Side-chain changes in a nanobody against a DUF4136 protein

The binder covers the face of a β-sheet, together with a neighbouring helix and loop, on a DUF4136 domain-containing protein from Bacteroidota. This surface mixes hydrophobic side chains with polar and acidic ones. All structures and binding outcomes here are computed predictions, with no affinity measurements behind them.

Target sequence: MKKIIVTMVMALMTVISLEAQSFNTQIGEAQSFYKSGDLHGTRFALQTALNEIDRAIGAEILKIIPEKMDDMIFVESDDNITATSMGFAGLFVSRSYLSEGKNASITIISDAPFLTGINAILALPSFASDPNQKKIKVGNNRALLQKSEDETGEISWDVQLPFGSTLLTFHCEGVKDEKTIIDMANTIPMDKIARFAQ

Starting nanobody (VHH, 116 residues): EVKLVESGGGLVQPGGSLRLSCAASGSLSHLLIVGWYRQTPGKQRDLVADILTMGFTYYGDSVKGRFTISRDNTKNTVYLQMNSLKPEDTAVYYCYGNNYSGNEYWGQGTQVTVSS

Folding the sequences together gives this model.
Amino acid sequence: MKKIIVTMVMALMTVISLEAQSFNTQIGEAQSFYKSGDLHGTRFALQTALNEIDRAIGAEILKIIPEKMDDMIFVESDDNITATSMGFAGLFVSRSYLSEGKNASITIISDAPFLTGINAILALPSFASDPNQKKIKVGNNRALLQKSEDETGEISWDVQLPFGSTLLTFHCEGVKDEKTIIDMANTIPMDKIARFAQ
Amino acid sequence: EVKLVESGGGLVQPGGSLRLSCAASGSLSHLLIVGWYRQTPGKQRDLVADILTMGFTYYGDSVKGRFTISRDNTKNTVYLQMNSLKPEDTAVYYCYGNNYSGNEYWGQGTQVTVSS
Repeated sequence: MKKIIVTMVMALMTVISLEAQSFNTQIGEAQSFYKSGDLHGTRFALQTALNEIDRAIGAEILKIIPEKMDDMIFVESDDNITATSMGFAGLFVSRSYLSEGKNASITIISDAPFLTGINAILALPSFASDPNQKKIKVGNNRALLQKSEDETGEISWDVQLPFGSTLLTFHCEGVKDEKTIIDMANTIPMDKIARFAQ
Repeated sequence: EVKLVESGGGLVQPGGSLRLSCAASGSLSHLLIVGWYRQTPGKQRDLVADILTMGFTYYGDSVKGRFTISRDNTKNTVYLQMNSLKPEDTAVYYCYGNNYSGNEYWGQGTQVTVSS
């Protein structure tokens, strides 16, 4: 009993120590580089430390994102947090959902470069002349809804929801009813997510 | 799984045009973001252009106004139309995709050389 408890505590402390050591190591390296006049090294170490904070933020967001979408259940092994990717200076968080014949995903991208175009369309009073594209509301947020059909006739939906400097995308396949898509999107706790990713 | 294969690279004169294509072996509709990066020897890959599922685009500053990205989900193909090419555009161009789960896919690259 005591050996097992000590082993589990040491394993947990090791994980916590490695994460804290990585952040603290980068802060210490930044201080050392600054003292020696290496401003490039200083900046790199500080950026690495910020990436560790972004991963922690992503972990909090995953705790908030719904575990169900309609009758679809999230696929825990597909949960993903990526910091600083593809020239984006931000956080990439995703969760996937599955049931027979249906799938969906929520993707959150901080500091997303696409927001200017999306916000410009949302500001126009007459966007929705295309029956496959429309403005919708998700809670207190405006979003763009797109219906698409692939070469096999399979229908998919995309909801693009900008908030602050962040883009949330909800994607769904295997659902034909638009109201079901909007209802699923409205289960996303945007107020809670915005506290971490705005 | 998605595999990306580039084509359309080659040698072109300054001021000329090229169109790059990127064929996806899986459904392109499963990719949230697709785009193009380029790399010169000894340097990091630079963003050229990205396109989102609804067609919203982003361009690197050095190519804005000269290059146009588009995606055709029915043909599973992403295009990069490159106009007014400059010697500085000489690079290996990589097709790139990111799915809704954050997985990255990269092509093997195609060489573009701009010289007289």

Residues are numbered sequentially along each chain, not by an antibody scheme. Every change is in the binder, and each candidate is compared with the working design, the best so far, which begins as the starting nanobody.

1. In CDR1, L32 rests against target T107 and T169, while F56 in CDR2 lies among target F114, G117, I118, I121 and L144. What happens with L32N and F56Y together?

Result: The pair is predicted to be severely damaging, and no reliable pose emerges. Both changes put polar groups where nonpolar side chains were packed, which may be costly, but their effects cannot be separated. The working design stays.

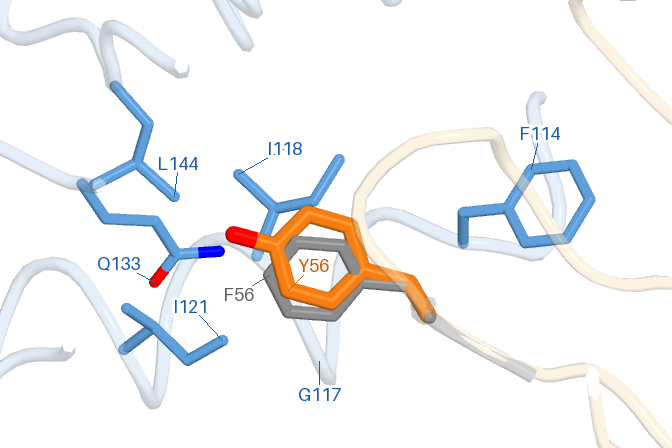
F56Y near target F114, G117, I118, I121 and L144, with the old side chain gray, the new one orange and target residues blue. Each close-up shows one of several predicted models, with close polar atoms joined by dashes; the text goes by what most predictions agree on, which may be fewer bonds.

2. H30 in CDR1 hydrogen-bonds to target E173. How does H30R fare?

Result: The calculation finds no real difference, and H30 remains. Arginine forms a salt bridge with E173, but trading one polar contact for another may yield little when water competes for both.

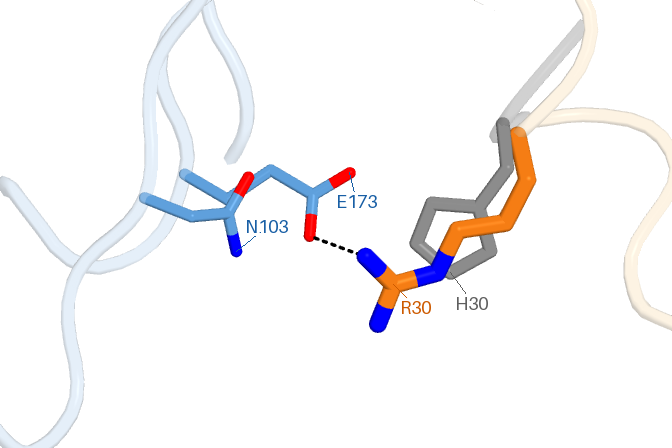
H30R with target N103 and E173.

3. G102 in CDR3 only grazes target N80, F92 and S94. What does G102E do?

Result: It is strongly disfavored by the calculation, which cannot place the binder with confidence. There may be no room for a charged side chain, or the loop may need glycine's backbone freedom. G102 is kept.

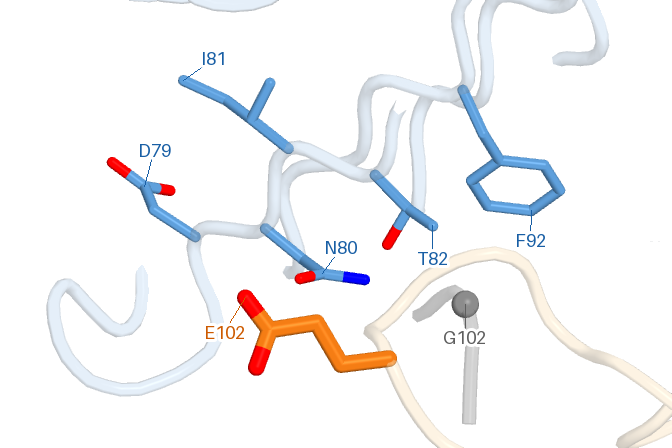
G102E laid onto the earlier design's pose, near target D79, N80, I81, T82 and F92.

4. T57 in CDR2 makes marginal contact with target F114, and N98 in CDR3 leans on target M86 and F92. What follows from T57S with N98E?

Result: Predicted binding is greatly diminished, with no dependable pose, and neither change is adopted. A carboxylate against methionine and phenylalanine is a plausible cause, though T57S may contribute.

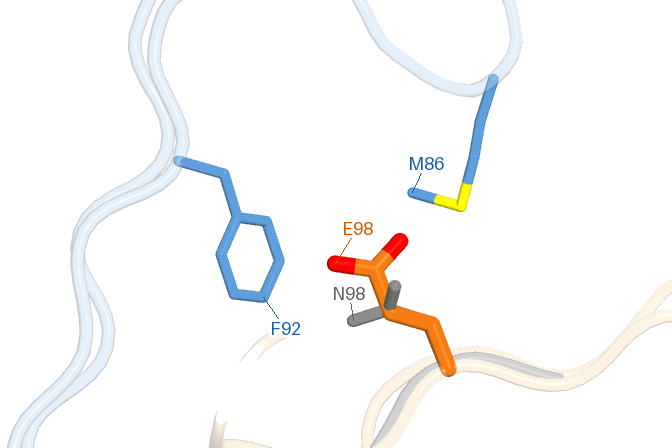
N98E laid onto the earlier design's pose, beside target M86 and F92.

5. Y58 in CDR2 lies against target P113. What is the effect of Y58L?

Result: It is predicted to be tolerated, without a gain, so the working design stands. Leucine still touches P113, suggesting that this contact needs no aromatic ring. Elsewhere, binder Y37 picks up packing and a hydrogen bond with the backbone of target G87.

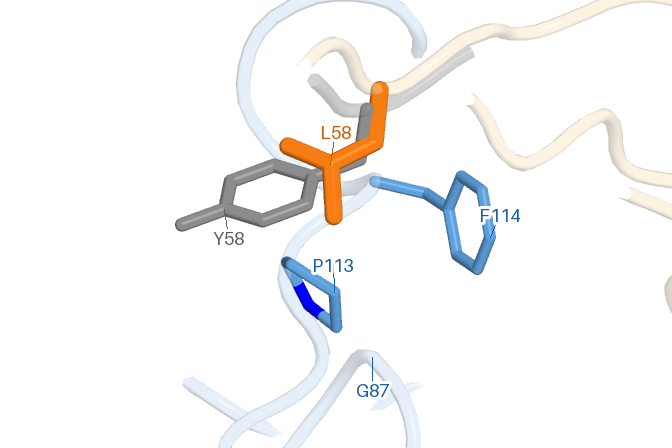
Y58L with target G87, P113 and F114.

6. Binder L32 contacts target T107 and T169 on the sheet. How does the complex respond to L32V?

Result: The change is predicted to destabilize it severely, leaving no credible pose, and L32 stays. Valine is nonpolar but shorter and β-branched, so leucine's reach and shape probably matter. Losing leucine could therefore account for candidate 1 as well, which leaves F56Y unresolved.

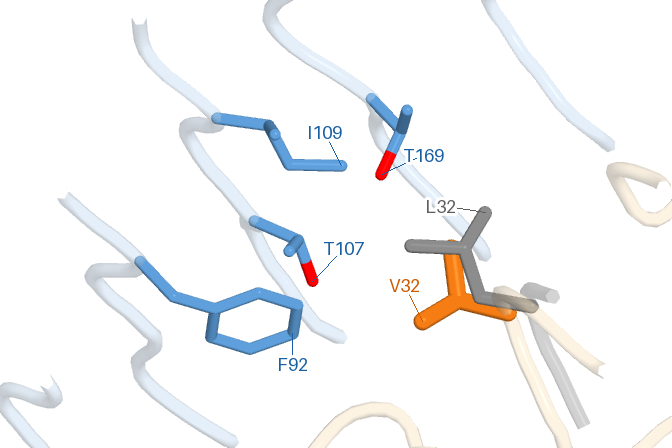
L32V with target F92, T107, I109 and T169.

7. Binder Y58 still has target P113 as its partner. What about Y58N?

Result: This change is predicted to be advantageous and enters the working design. Asparagine keeps the P113 contact and also meets target F114. Since leucine gave no gain, a compact polar side chain may suit the rim of this patch, although no new hydrogen bond to the target explains it.

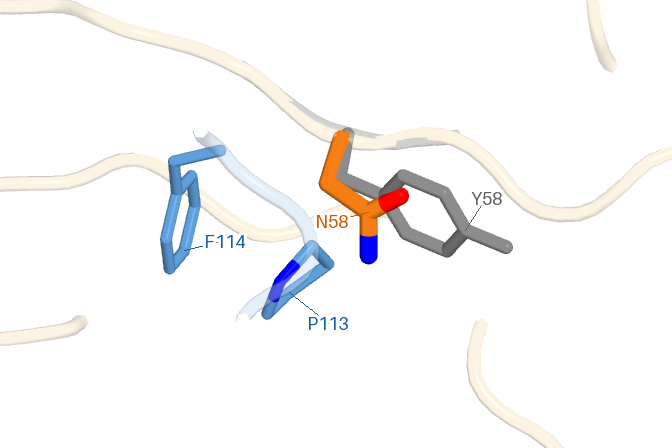
Y58N with target P113 and F114.

8. T53 in CDR2 hydrogen-bonds to target Q160. S101 in CDR3 bonds to target S96 and, through its backbone, to N80 and S94. What comes of combining T53N and S101R?

Result: Together they are predicted to boost binding, and both are carried forward. N53 hydrogen-bonds to target D158 instead of Q160. R101 gives up the S96 bond, keeps the backbone bonds, and lies against target D78 in a salt bridge. Both new side chains suit acidic partners, but neither can be credited alone.

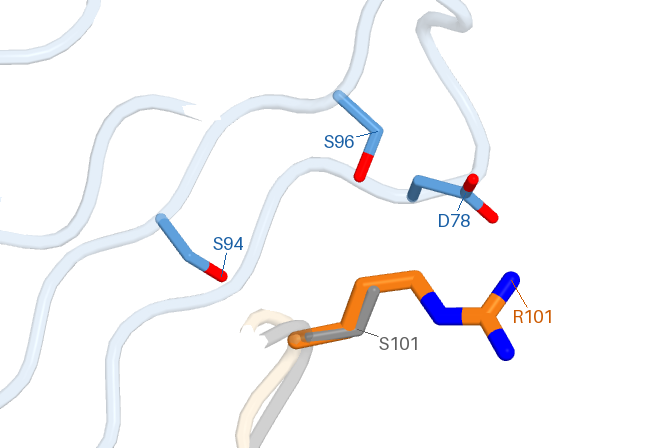
S101R with target D78, S94 and S96.

9. M54 in CDR2 now sits against target Q146 and D158. Where does M54H leave the design?

Result: Predicted binding is essentially unchanged, so M54 stays. Histidine retains both contacts, reaches target S148 and hydrogen-bonds to D158, while binder Y37 gains a bond to the backbone of target M86. The cost of stripping water from polar groups may offset these additions.

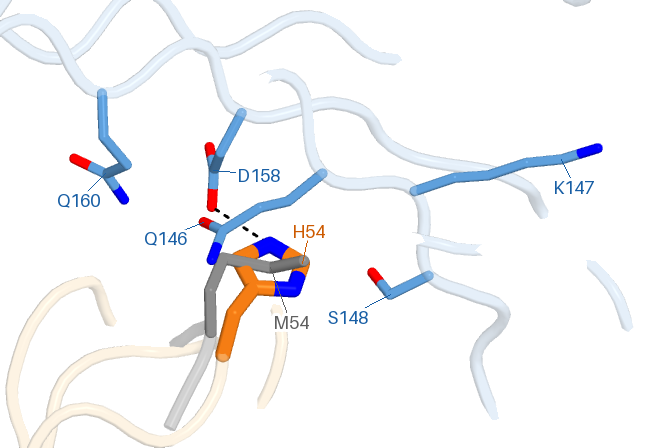
M54H with target Q146, K147, S148, D158 and Q160.

10. In the working design, binder N98 touches target F88. What is the outcome of N98M?

Result: It is predicted to stabilize the complex and joins the working design. Methionine contacts both F88 and F92 of the target, and a flexible nonpolar chain probably suits these rings better than an amide. Binder M54 also gains contact with target W157, while binder I33 leaves F88 and N53 loses its bond to D158.

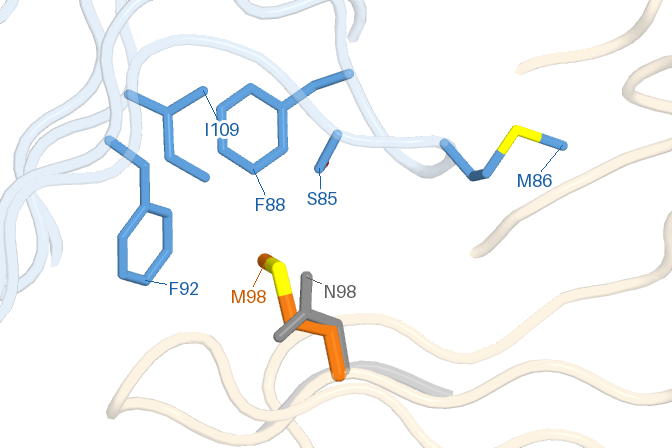
N98M with target S85, M86, F88, F92 and I109.

11. Y100 in CDR3 packs against and hydrogen-bonds to target D158 and H171, and its backbone bonds to T107. What does Y100N bring?

Result: It is disfavored by the calculation, and Y100 is retained. Asparagine keeps the backbone bond and touches H171, but loses both side-chain hydrogen bonds and the D158 packing, probably because it is too short. Among other shifts, binder N53 regains its D158 bond, while M54 loses its backbone bond to target Q146 and its contacts with S148 and W157.

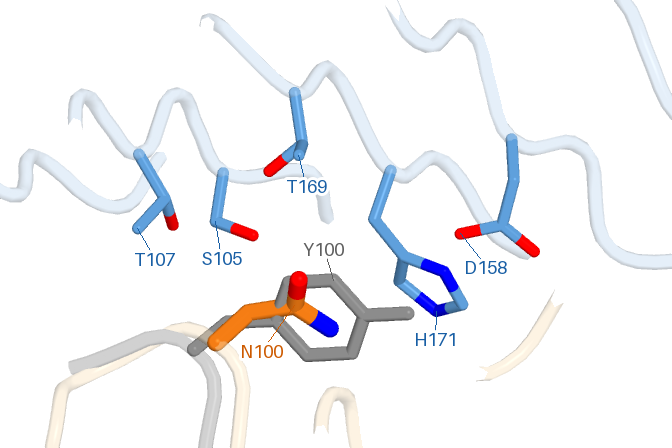
Y100N with target S105, T107, D158, T169 and H171.

12. Binder R101 now rests on target D78, without the salt bridge, and its backbone bonds to N80 and S94. How does R101P compare?

Result: Proline is predicted to be tolerated but no better, so R101 remains. The N80 bond survives, while the D78 contact and the S94 bond go. Binder Y100 makes its own backbone bond to S94, which may compensate, and Y37 gains contact with target M86. Arginine appears dispensable at this stage.

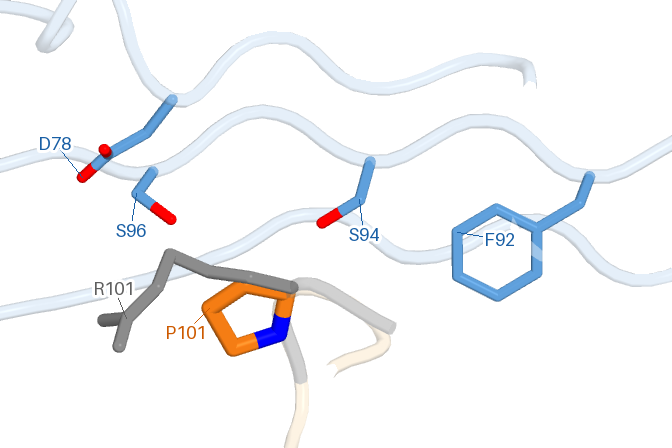
R101P with target D78, F92, S94 and S96.

13. D50 in CDR2 borders target F114. What happens with D50E?

Result: The calculation is indifferent, and D50 is kept. Glutamate also touches F114, and binder M54 loses contact with target W157. The longer chain carries the same charge and apparently finds no new partner.

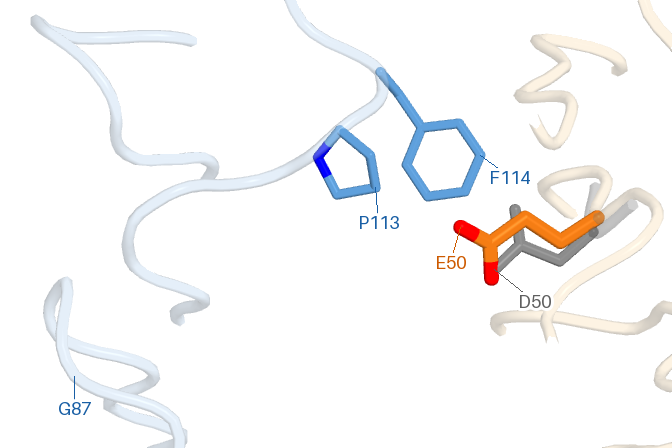
D50E with target G87, P113 and F114.

14. L52 in CDR2 also presses against target F114. What does L52A do to the interface?

Result: It is predicted to diminish binding sharply, so L52 stays. Alanine still touches F114, but binder D50 loses that contact, L32 leaves target T107 and M54 leaves S148. New contacts from M54 to target Q160 and from the Y100 backbone to S94 do not make up for this. Leucine's bulk likely fills space that keeps its neighbours seated.

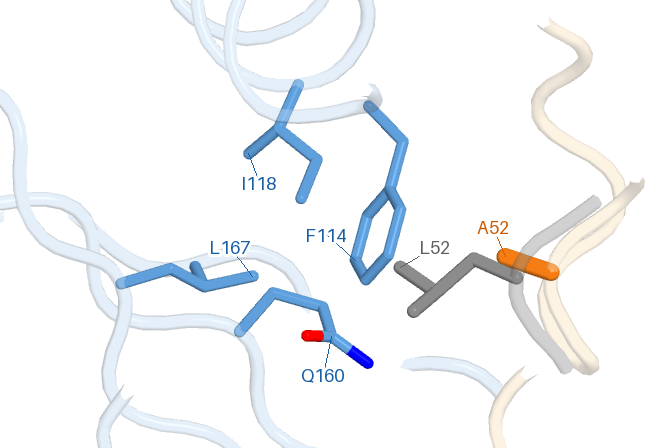
L52A with target F114, I118, Q160 and L167.

15. Binder F56 contacts target F114, G117, I118 and I121 on the helix, and L144 on the sheet. How does F56I fare?

Result: It is predicted to be tolerated, with no advantage, and F56 remains. Isoleucine holds the helix contacts but loses L144. Binder M54 shifts from target S148 and W157 to L144 and Q160, perhaps covering the gap. Binder Y96 also gains target M86, and R101 loses its S94 bond. A sizeable aliphatic side chain seems able to stand in for the ring.

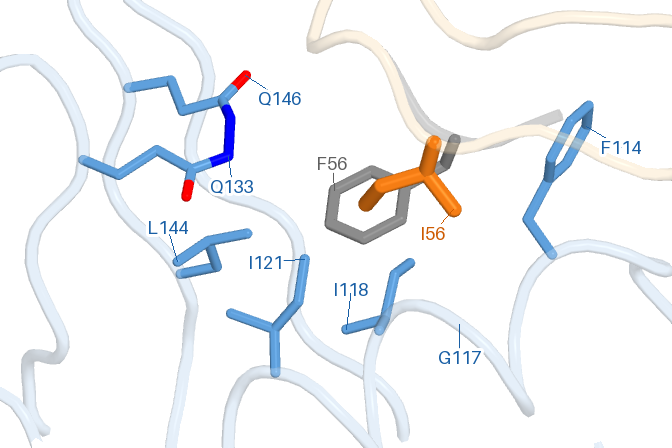
F56I with target F114, G117, I118, I121, L144 and Q146.

The best design overall is candidate 10, carrying T53N, Y58N, N98M and S101R. It is predicted to bind far better than the starting nanobody, and its interface is modelled with confidence.

Final sequence: EVKLVESGGGLVQPGGSLRLSCAASGSLSHLLIVGWYRQTPGKQRDLVADILNMGFTNYGDSVKGRFTISRDNTKNTVYLQMNSLKPEDTAVYYCYGMNYRGNEYWGQGTQVTVSS

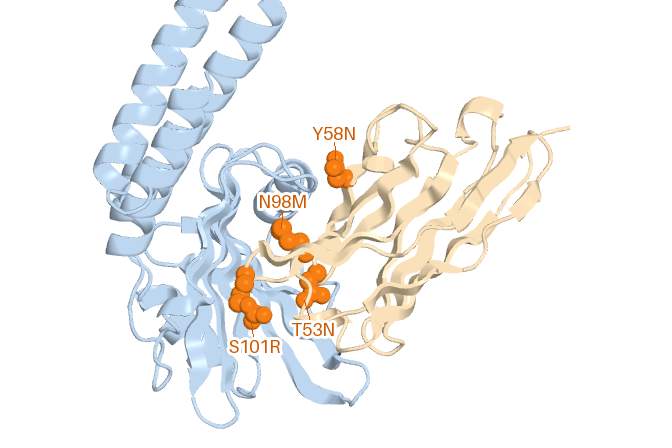
The whole final complex, with the target pale blue, the binder pale orange and side chains that differ from the start as orange spheres.

Against this target, the predictions favor well-fitted nonpolar side chains at the main packing sites. These are leucine at binder position 32 against target T107 and T169, leucine at 52 against F114, phenylalanine or isoleucine at 56 along the helix, and methionine at 98 against F88 and F92. They also favor tyrosine at 100, long enough to hydrogen-bond to target D158 and H171, asparagine at 58 beside P113 and F114, and glycine at 102. N53 and R101 are favored as a pair, though proline can replace the arginine.

Binder positions 30, 50 and 54 accept the alternatives tried, and an added salt bridge or hydrogen bond does not by itself improve predicted binding. The calculations argue against shortening the side chains at 32, 52 or 100 and against glutamate at 102. Glutamate at 98 is also suspect, although it was tried only alongside another change.